# Reading an Antibody Interface on an rRNA Maturation Factor

A helical lysine stands out on this rRNA maturation factor from the Microgenomates group, at the spot where the heavy-chain loops of an antibody Fv converge. Every structure and binding effect described here is a computational prediction, and none comes from an experiment.

Target sequence: MIRILITRQARYPTDIRELRERVKTTLTKQGVGQAEVSVALVGERKMRELAQKYLGESSKYPVHEVLSFPSSGDIAFPDSGKLTQLGDIVICYPEARKIAIKRNRMMDDVIGELAQHATLHLLGIHHD

Starting Fv: VH: QITLKESGPTLVKPTQTLTLTCTVSGFSLTDYMIHWIRQPPGKALEWLGVIDDDDEKNYNAAFMSRLTITKDNSKNQVVLTMNNMDPVDTATYYCARLHLFAPFADYWGQGTLVTVSS VL: DIQMTQSPSSLSASVGDRVTITCKASQDIDVELAWYQQKPGKAPKLLIYDASFRYTGVPDRFSGSGYGTDFTFTISSLQPEDIATYFCQQSYKEPFTFGQGTKLEIK

The predicted pose of the binder on its target:
Amino acid sequence: MIRILITRQARYPTDIRELRERVKTTLTKQGVGQAEVSVALVGERKMRELAQKYLGESSKYPVHEVLSFPSSGDIAFPDSGKLTQLGDIVICYPEARKIAIKRNRMMDDVIGELAQHATLHLLGIHHD
Amino acid sequence: QITLKESGPTLVKPTQTLTLTCTVSGFSLTDYMIHWIRQPPGKALEWLGVIDDDDEKNYNAAFMSRLTITKDNSKNQVVLTMNNMDPVDTATYYCARLHLFAPFADYWGQGTLVTVSS
Amino acid sequence: DIQMTQSPSSLSASVGDRVTITCKASQDIDVELAWYQQKPGKAPKLLIYDASFRYTGVPDRFSGSGYGTDFTFTISSLQPEDIATYFCQQSYKEPFTFGQGTKLEIK
């Protein structure tokens, strides 16, 4: 059983079903059968705050388009009981929009690709 | 201990402006969103709006023309302002919190009765 | 706006009975649905989130199921302390909307 918890700030419309399916498909392709992952869509201010708090970055660093936090991090969310908690994915919606405009891509496709990349990162899968 | 408490109870005359303060304890407003929700007597709950952890706001379109939500993180307070009150706005008003990674309101204030009458 | 319709509006049952309440969304909300319990004069209390998962500390006699537009909340064996109004809320799209509630009484 795979559970994807999705949270977004009100002004960031997203196809929740498509986003959930993209993360779930990424997990199943990697052989994951039981897991919980959260995905949050945030603005630039919150992303910068998270980078400062958890990565120690100064406010002068460029805003990240996506971050992932393994479940052993400081971010709390409800106990799911029987599922393995992989961690949290945070996507900066304004940065995703910039990518979509620059590359002439649909917004939900860019969000899905960022979520897929972050999901692999939570699994410890890195691409050089 | 996590708590939210709405100011009041409040008696307001028609056309006057309602101001409610939600005072929170046990968590930081920089880590949680605060929702305002009301319940008219004997009726369903109505979502009024939200102020998020980044101070951005969204309002229910039905109330947007007369609703303002603000907060002061250092005072642990969120303030609801609703202009041009009418007797149909009589309700119990709640503030509730929503964490960034938890898509549900896990803690609610006790509620405050707002009565709008002449 | 997404309309949430609960059935029944009121219900009377005996201690030990199985109680079922339904909630129907006017459009597909995936699993973005919560169930709340509200006792008279009290704030709502979260029981079920994401349609089927119990919140921390909620007794296992409370359960939920559903996907898309049709959702069910069940109390497997009614207890005296379960007298309350129960309602659903969708969190798929703002404005978040609530069912009208089901008032549960003990015979």

Numbering is sequential along each chain, and binder residues are marked heavy or light.

The lysine is target Lys46, which faces the acidic CDR-H2 loop along with target Arg11 and Arg45. CDR-H3 lies across the target's strands, while CDR-L1 carboxylates pair with target Arg17 and Arg20. Each round is compared with the current lead, initially the starting Fv.

## CDR-L1 and the CDR3 loops

Before I put tryptophan in place of light Val31 on the order sheet, tell me: does it hurt binding?

Yes, predicted binding suffers badly. The valine only grazes target Arg20, and the tryptophan variant cannot be placed reliably on the target. A bulky ring may disturb the neighbouring CDR-L1 salt bridges, but there are no dependable contacts to check. The starting Fv remains the current lead.

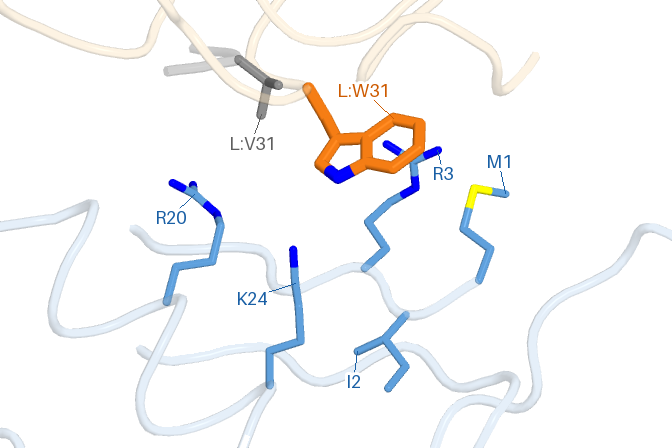
Tryptophan in place of light Val31 near target Arg3, Arg20 and Lys24, with the old side chain gray, the new one orange and target residues blue. Throughout, dashed lines are the polar contacts of just the one model drawn; the description keeps to bonds found in a majority of the models.

Would arginine in place of heavy Ala102, together with lysine in place of light Ser91, hurt how this binder sticks?

No, the pair is predicted to help, and both are carried forward. The alanine simply rests against target Pro78. Arginine keeps that contact, hydrogen-bonds to the proline's backbone and to target Gln85, and forms a salt bridge with target Asp88. Light position 91 makes no lasting contact before or after. Arginine's reach and charge look like the explanation, although this round cannot separate the substitutions.

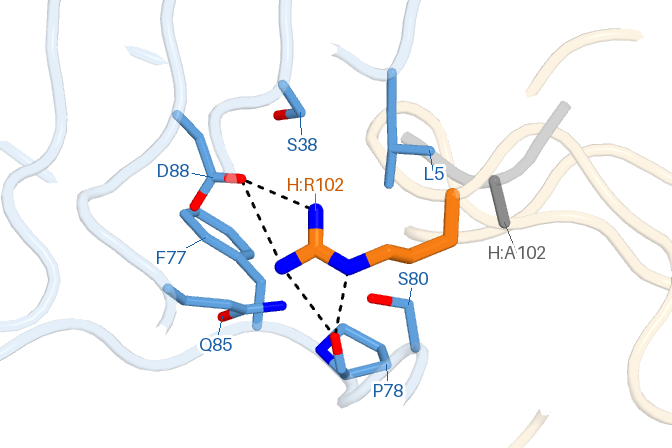
Arginine in place of heavy Ala102, with target Pro78, Gln85 and Asp88.

True or false: tryptophan in place of light Val31 would boost the affinity of this new lead.

False; predicted affinity goes down. Here the ring lies against target Arg3 and Arg20, making more contact than valine does, but the distant salt bridge between heavy Asp55 and target Arg45 disappears. Accommodating the ring may shift the whole Fv.

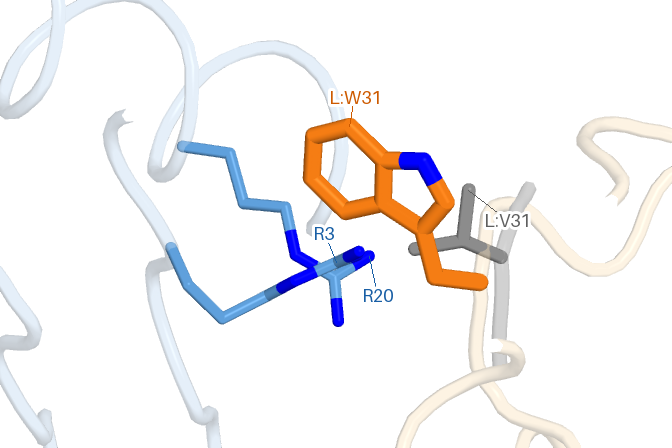
Tryptophan in place of light Val31, beside target Arg3 and Arg20.

Before I order serine in place of heavy Arg102, tell me: does it hurt binding?

Yes, modelled binding suffers. Serine merely brushes target Thr7, giving up arginine's contacts with target Pro78, Gln85 and Asp88. New contacts elsewhere, including some with target Gln9, do not compensate. Since light Lys91 is still present, the comparison supports a contribution from the arginine itself.

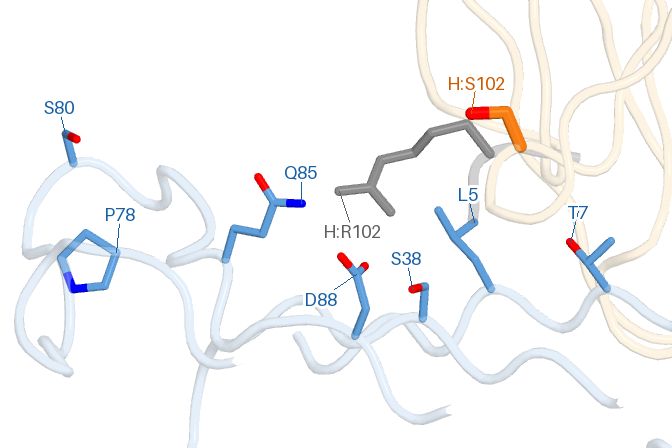
Serine in place of heavy Arg102, with target Thr7, Pro78, Gln85 and Asp88.

## Across the heavy-chain loops

Would proline in place of heavy Asp31, plus histidine in place of heavy Asn58, hurt the binder's hold?

Yes, the pair is predicted to hurt. In CDR-H1, proline exchanges a salt bridge with target Lys53 for a faint touch on target Tyr54. In CDR-H2, histidine stays as peripheral as asparagine. The lost charge pair is a plausible cause, as is proline's restricted backbone, but neither substitution is tested alone.

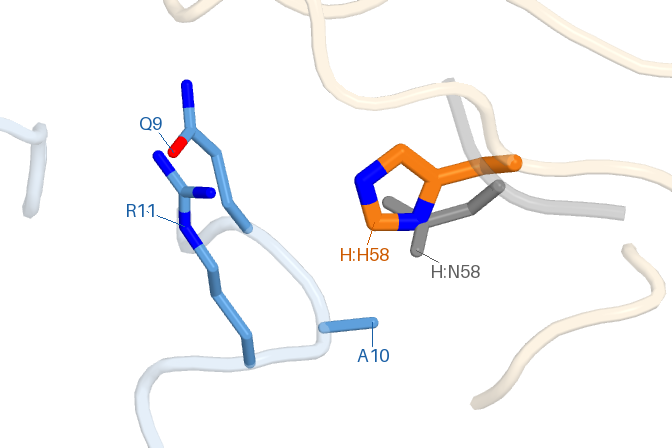
Histidine in place of heavy Asn58, near target Gln9, Ala10 and Arg11.

True or false: tyrosine in place of heavy Pro103 would boost affinity.

False; computed affinity drops sharply. The proline skims the target strand from Leu5 to Thr7, and the tyrosine variant yields no trustworthy bound structure. Proline may hold CDR-H3 in shape, or there may be too little room for an aromatic ring.

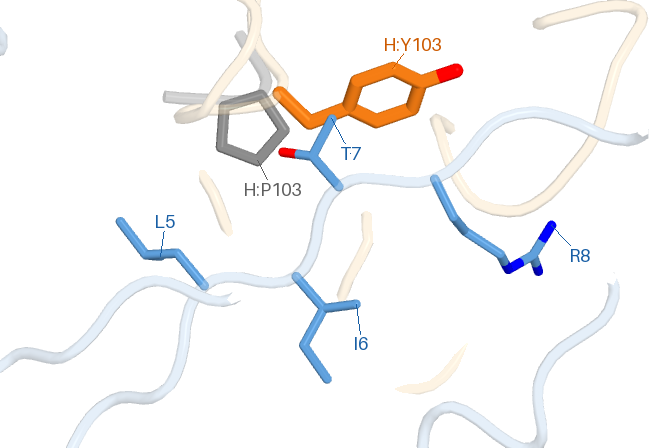
Tyrosine in place of heavy Pro103, alongside target Leu5 through Arg8.

Before I order aspartate in place of heavy His99 with glutamine in place of light Tyr55, tell me: do they hurt binding?

Yes, binding is expected to suffer. The histidine leans on target Phe77 and Pro78, and the tyrosine on target Ser80. Neither replacement keeps hold of this loop, and heavy Arg102 loses its salt bridge with target Asp88. The loop may favor flat rings, though the loss cannot be assigned to either substitution here.

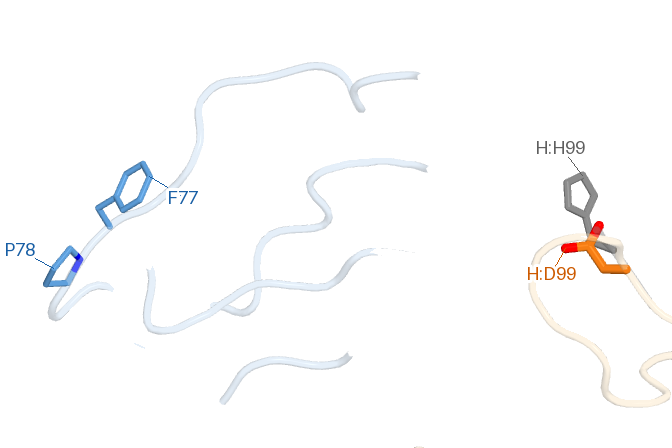
Aspartate in place of heavy His99, with target Phe77 and Pro78.

Would methionine in place of heavy Asp52 hurt how the binder sticks?

No, the prediction shows no real effect. The aspartate's salt bridge with target Arg11 gives way to methionine packing against target Gln9. Meanwhile heavy Glu56 pairs with that arginine, so a neighbouring acid may cover the loss. The current lead keeps its aspartate.

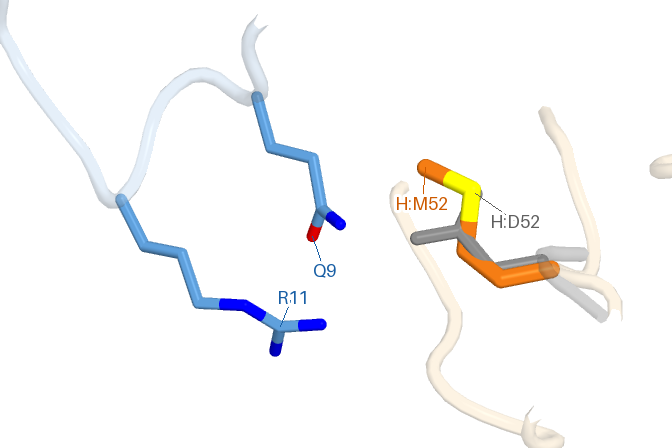
Methionine in place of heavy Asp52, near target Gln9 and Arg11.

## CDR-H3 against the target's strands and adjoining loop

True or false: histidine in place of heavy Phe101 would boost affinity.

False; modelled affinity falls. Phenylalanine nestles among target Ser38, Ala40, Phe69, Phe77, Asp88 and Val90. Histidine gains a hydrogen bond to the serine and still meets the aspartate, but loses the nonpolar partners. This largely hydrophobic patch seems to reward a greasy ring more than an added polar bond.

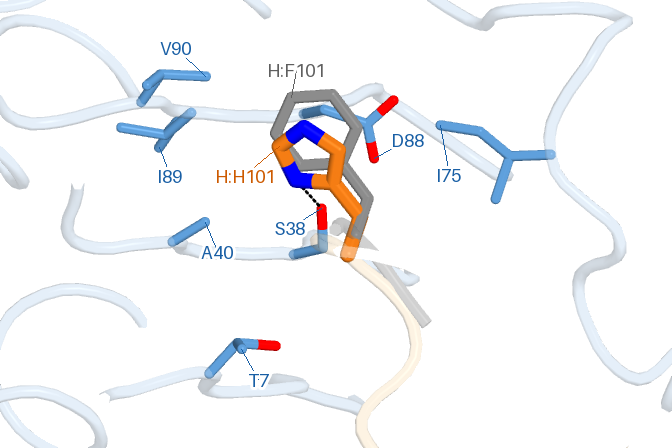
Histidine in place of heavy Phe101, among target Ser38, Ala40, Asp88 and Val90.

Before glutamate in place of heavy Phe101 goes on the order sheet, does it hurt binding?

Yes, predicted binding suffers severely. No credible bound arrangement emerges, so the explanation rests on chemistry. Glutamate removes the aromatic surface and would bring a negative charge into a mostly nonpolar patch, where target Asp88 could also repel it.

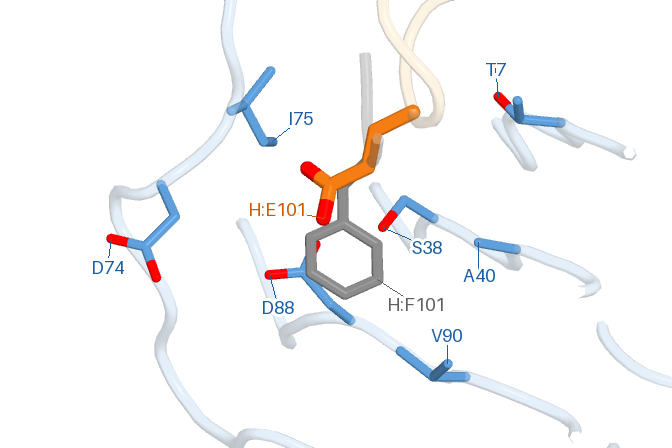
Glutamate in place of heavy Phe101, with target Ala40, Ile75, Asp88 and Val90.

Would aspartate in place of heavy His99, on its own, hurt the binder's hold?

Yes, it is predicted to hurt. Contact with target Phe77 and Pro78 vanishes even with light Tyr55 intact, and nothing else is lost. A short, strongly hydrated carboxylate is probably a poor partner for those nonpolar rings.

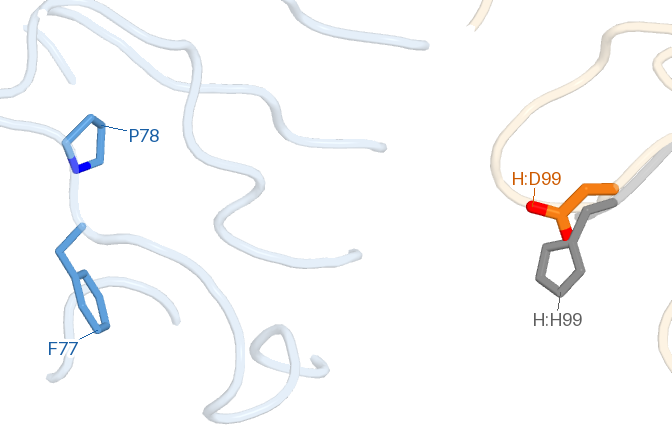
Aspartate in place of heavy His99, beside target Phe77 and Pro78.

## CDR-H2 around target Lys46

True or false: glutamate in place of heavy Asp54 would boost affinity.

True, predicted affinity goes up, and glutamate joins the current lead. The aspartate touches target Lys46 and bonds through its own backbone to target Arg45. Glutamate keeps the lysine contact, forms a salt bridge with target Arg11, and hydrogen-bonds to target Tyr12 and the backbone of target Gly43. With the charge unchanged, the benefit likely comes from the reach of an extra methylene.

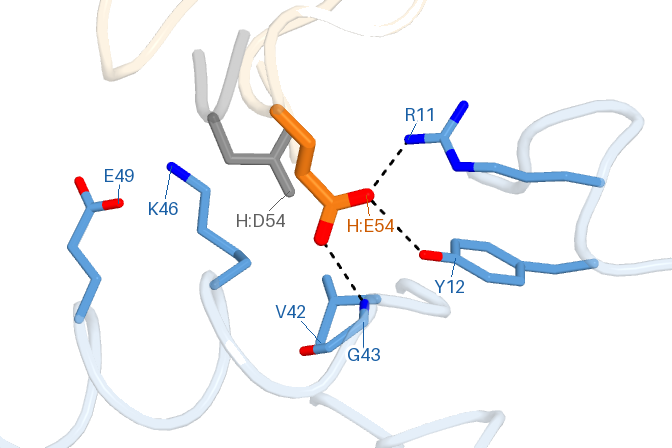
Glutamate in place of heavy Asp54, with target Arg11, Tyr12, Gly43 and Lys46.

Before I order valine in place of heavy Asp53, tell me: does it hurt binding?

No, it actually helps in the prediction, and valine is kept. The salt bridge with target Lys46 goes, but valine still lies against that lysine and adds a hydrogen bond to it from the binder's backbone. Heavy Glu54 also gains contact with target Val42. Valine may suit the lysine's hydrocarbon stem or ease repulsion within a very acidic loop; the contacts do not settle which.

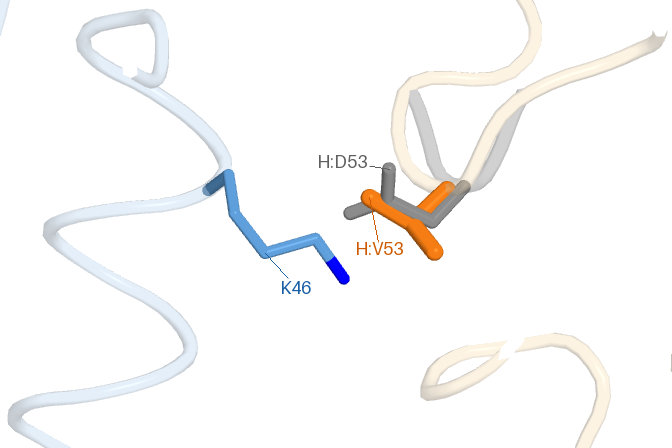
Valine in place of heavy Asp53, next to target Lys46.

## The light-chain edge and the heavy-chain loops

Would alanine in place of heavy Asp52, combined with phenylalanine in place of light Asp50, hurt how the binder sticks?

Yes, the predicted damage is large. Alanine trades the salt bridge with target Arg11 for contact with target Gln9. Phenylalanine presses against target Leu5, where the aspartate only brushes target Ile4, Leu5 and Arg20. Heavy Glu54 also loses its bonds to target Arg11 and Tyr12. The earlier tolerance of methionine at heavy position 52 casts suspicion on the phenylalanine, but alanine is smaller and the lead has changed, so either could be responsible.

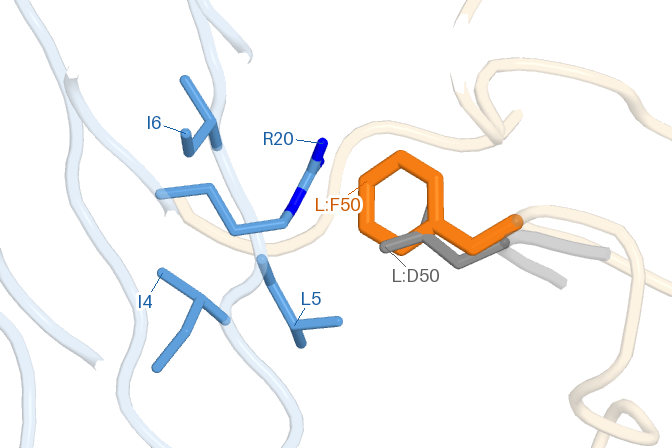
Phenylalanine in place of light Asp50, near target Ile4, Leu5, Ile6 and Arg20.

True or false: with CDR-H2 now altered, tryptophan in place of light Val31 would boost affinity.

False; computed affinity declines. Tryptophan meets target Arg20 more fully than valine does, yet heavy Phe101 parts from target Phe69, and light Tyr49 from target Leu5. The ring is disfavored in every background tried, perhaps because its bulk changes how the Fv sits.

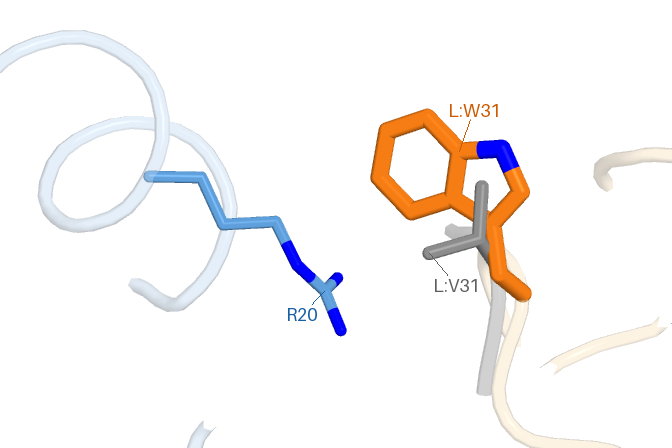
Tryptophan in place of light Val31, with target Arg20.

Before I order aspartate in place of heavy Glu54, tell me: does it hurt binding?

Yes, modelled binding suffers. Aspartate still pairs with target Arg11 and bonds to the backbone of target Lys46, but it loses glutamate's contacts with target Tyr12, Val42, Gly43 and Arg45. The salt bridge alone is apparently insufficient, which again points to side-chain length.

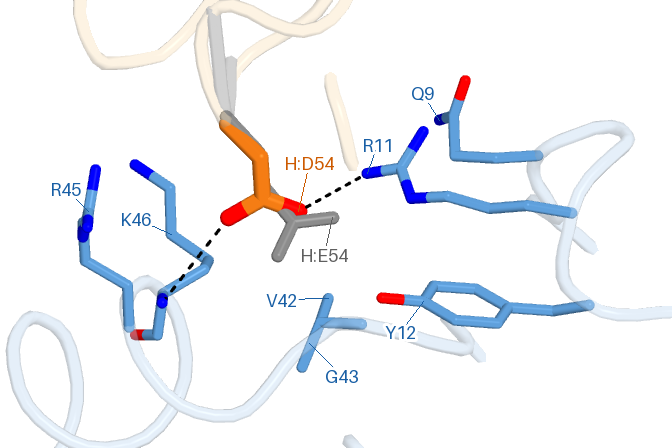
Aspartate in place of heavy Glu54, among target Arg11, Tyr12, Val42, Gly43 and Lys46.

Would serine in place of heavy Arg102 hurt how the current lead sticks?

Yes, it is predicted to hurt. In this background arginine forms salt bridges with target Glu36 and Asp88, hydrogen-bonds to target Ser38 and rests on target Leu5. Serine offers only a glancing contact with target Thr7. The arginine's partners vary between models, but target Asp88 recurs, suggesting that a long cation suits this spot.

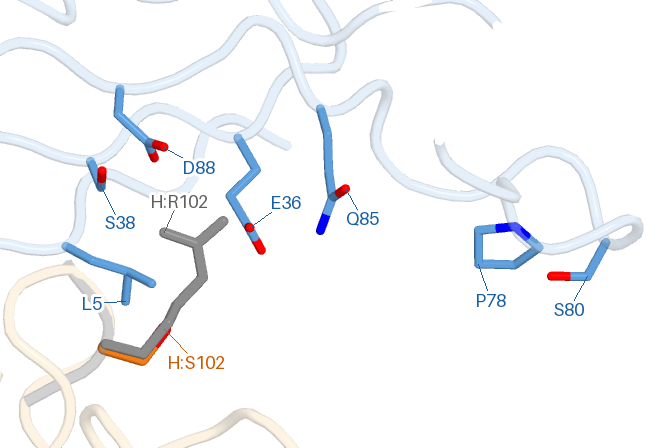
Serine in place of heavy Arg102, with target Leu5, Glu36, Ser38 and Asp88.

## The whole interface

The best design of the series carries valine in place of heavy Asp53, glutamate in place of heavy Asp54, arginine in place of heavy Ala102 and lysine in place of light Ser91. It is predicted to bind far better than the starting Fv, and its interface is modelled with confidence.

Its sequence: VH: QITLKESGPTLVKPTQTLTLTCTVSGFSLTDYMIHWIRQPPGKALEWLGVIDVEDEKNYNAAFMSRLTITKDNSKNQVVLTMNNMDPVDTATYYCARLHLFRPFADYWGQGTLVTVSS VL: DIQMTQSPSSLSASVGDRVTITCKASQDIDVELAWYQQKPGKAPKLLIYDASFRYTGVPDRFSGSGYGTDFTFTISSLQPEDIATYFCQQKYKEPFTFGQGTKLEIK

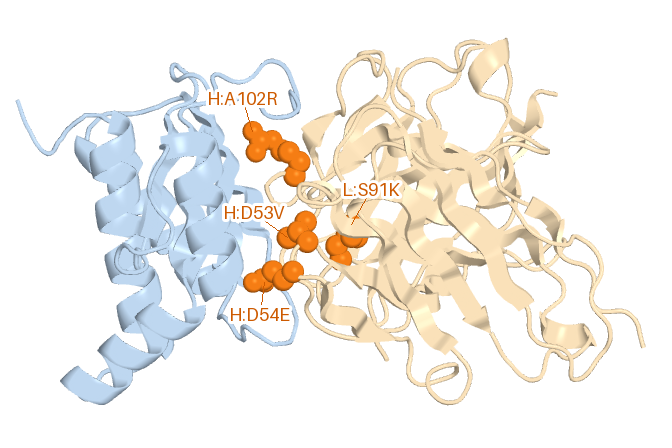
The whole final complex, with the target pale blue, the binder pale orange and side chains that differ from the start as orange spheres.

On the target's strands, the predictions favor a nonpolar aromatic ring at heavy 101 and a long, positive side chain at heavy 102 that reaches target Asp88. Around them they prefer histidine at heavy 99, against target Phe77 and Pro78, and proline at heavy 103.

Near target Lys46, they favor valine over aspartate at heavy 53, and an acid at heavy 54 long enough to reach target Tyr12 and Gly43 as well as Arg11. Heavy 52 tolerates methionine. The salt bridges from light Asp28, Asp30 and Glu32 to target Arg17 and Arg20 persist, though their value is untested, as is the separate value of light Lys91.

The predictions argue against bulky rings at light 31 and heavy 103, polar or acidic replacements at heavy 101, aspartate at heavy 99, and shorter side chains at heavy 54 and 102. Although much of this site is positively charged, they reward an acid only where its position and length fit the target.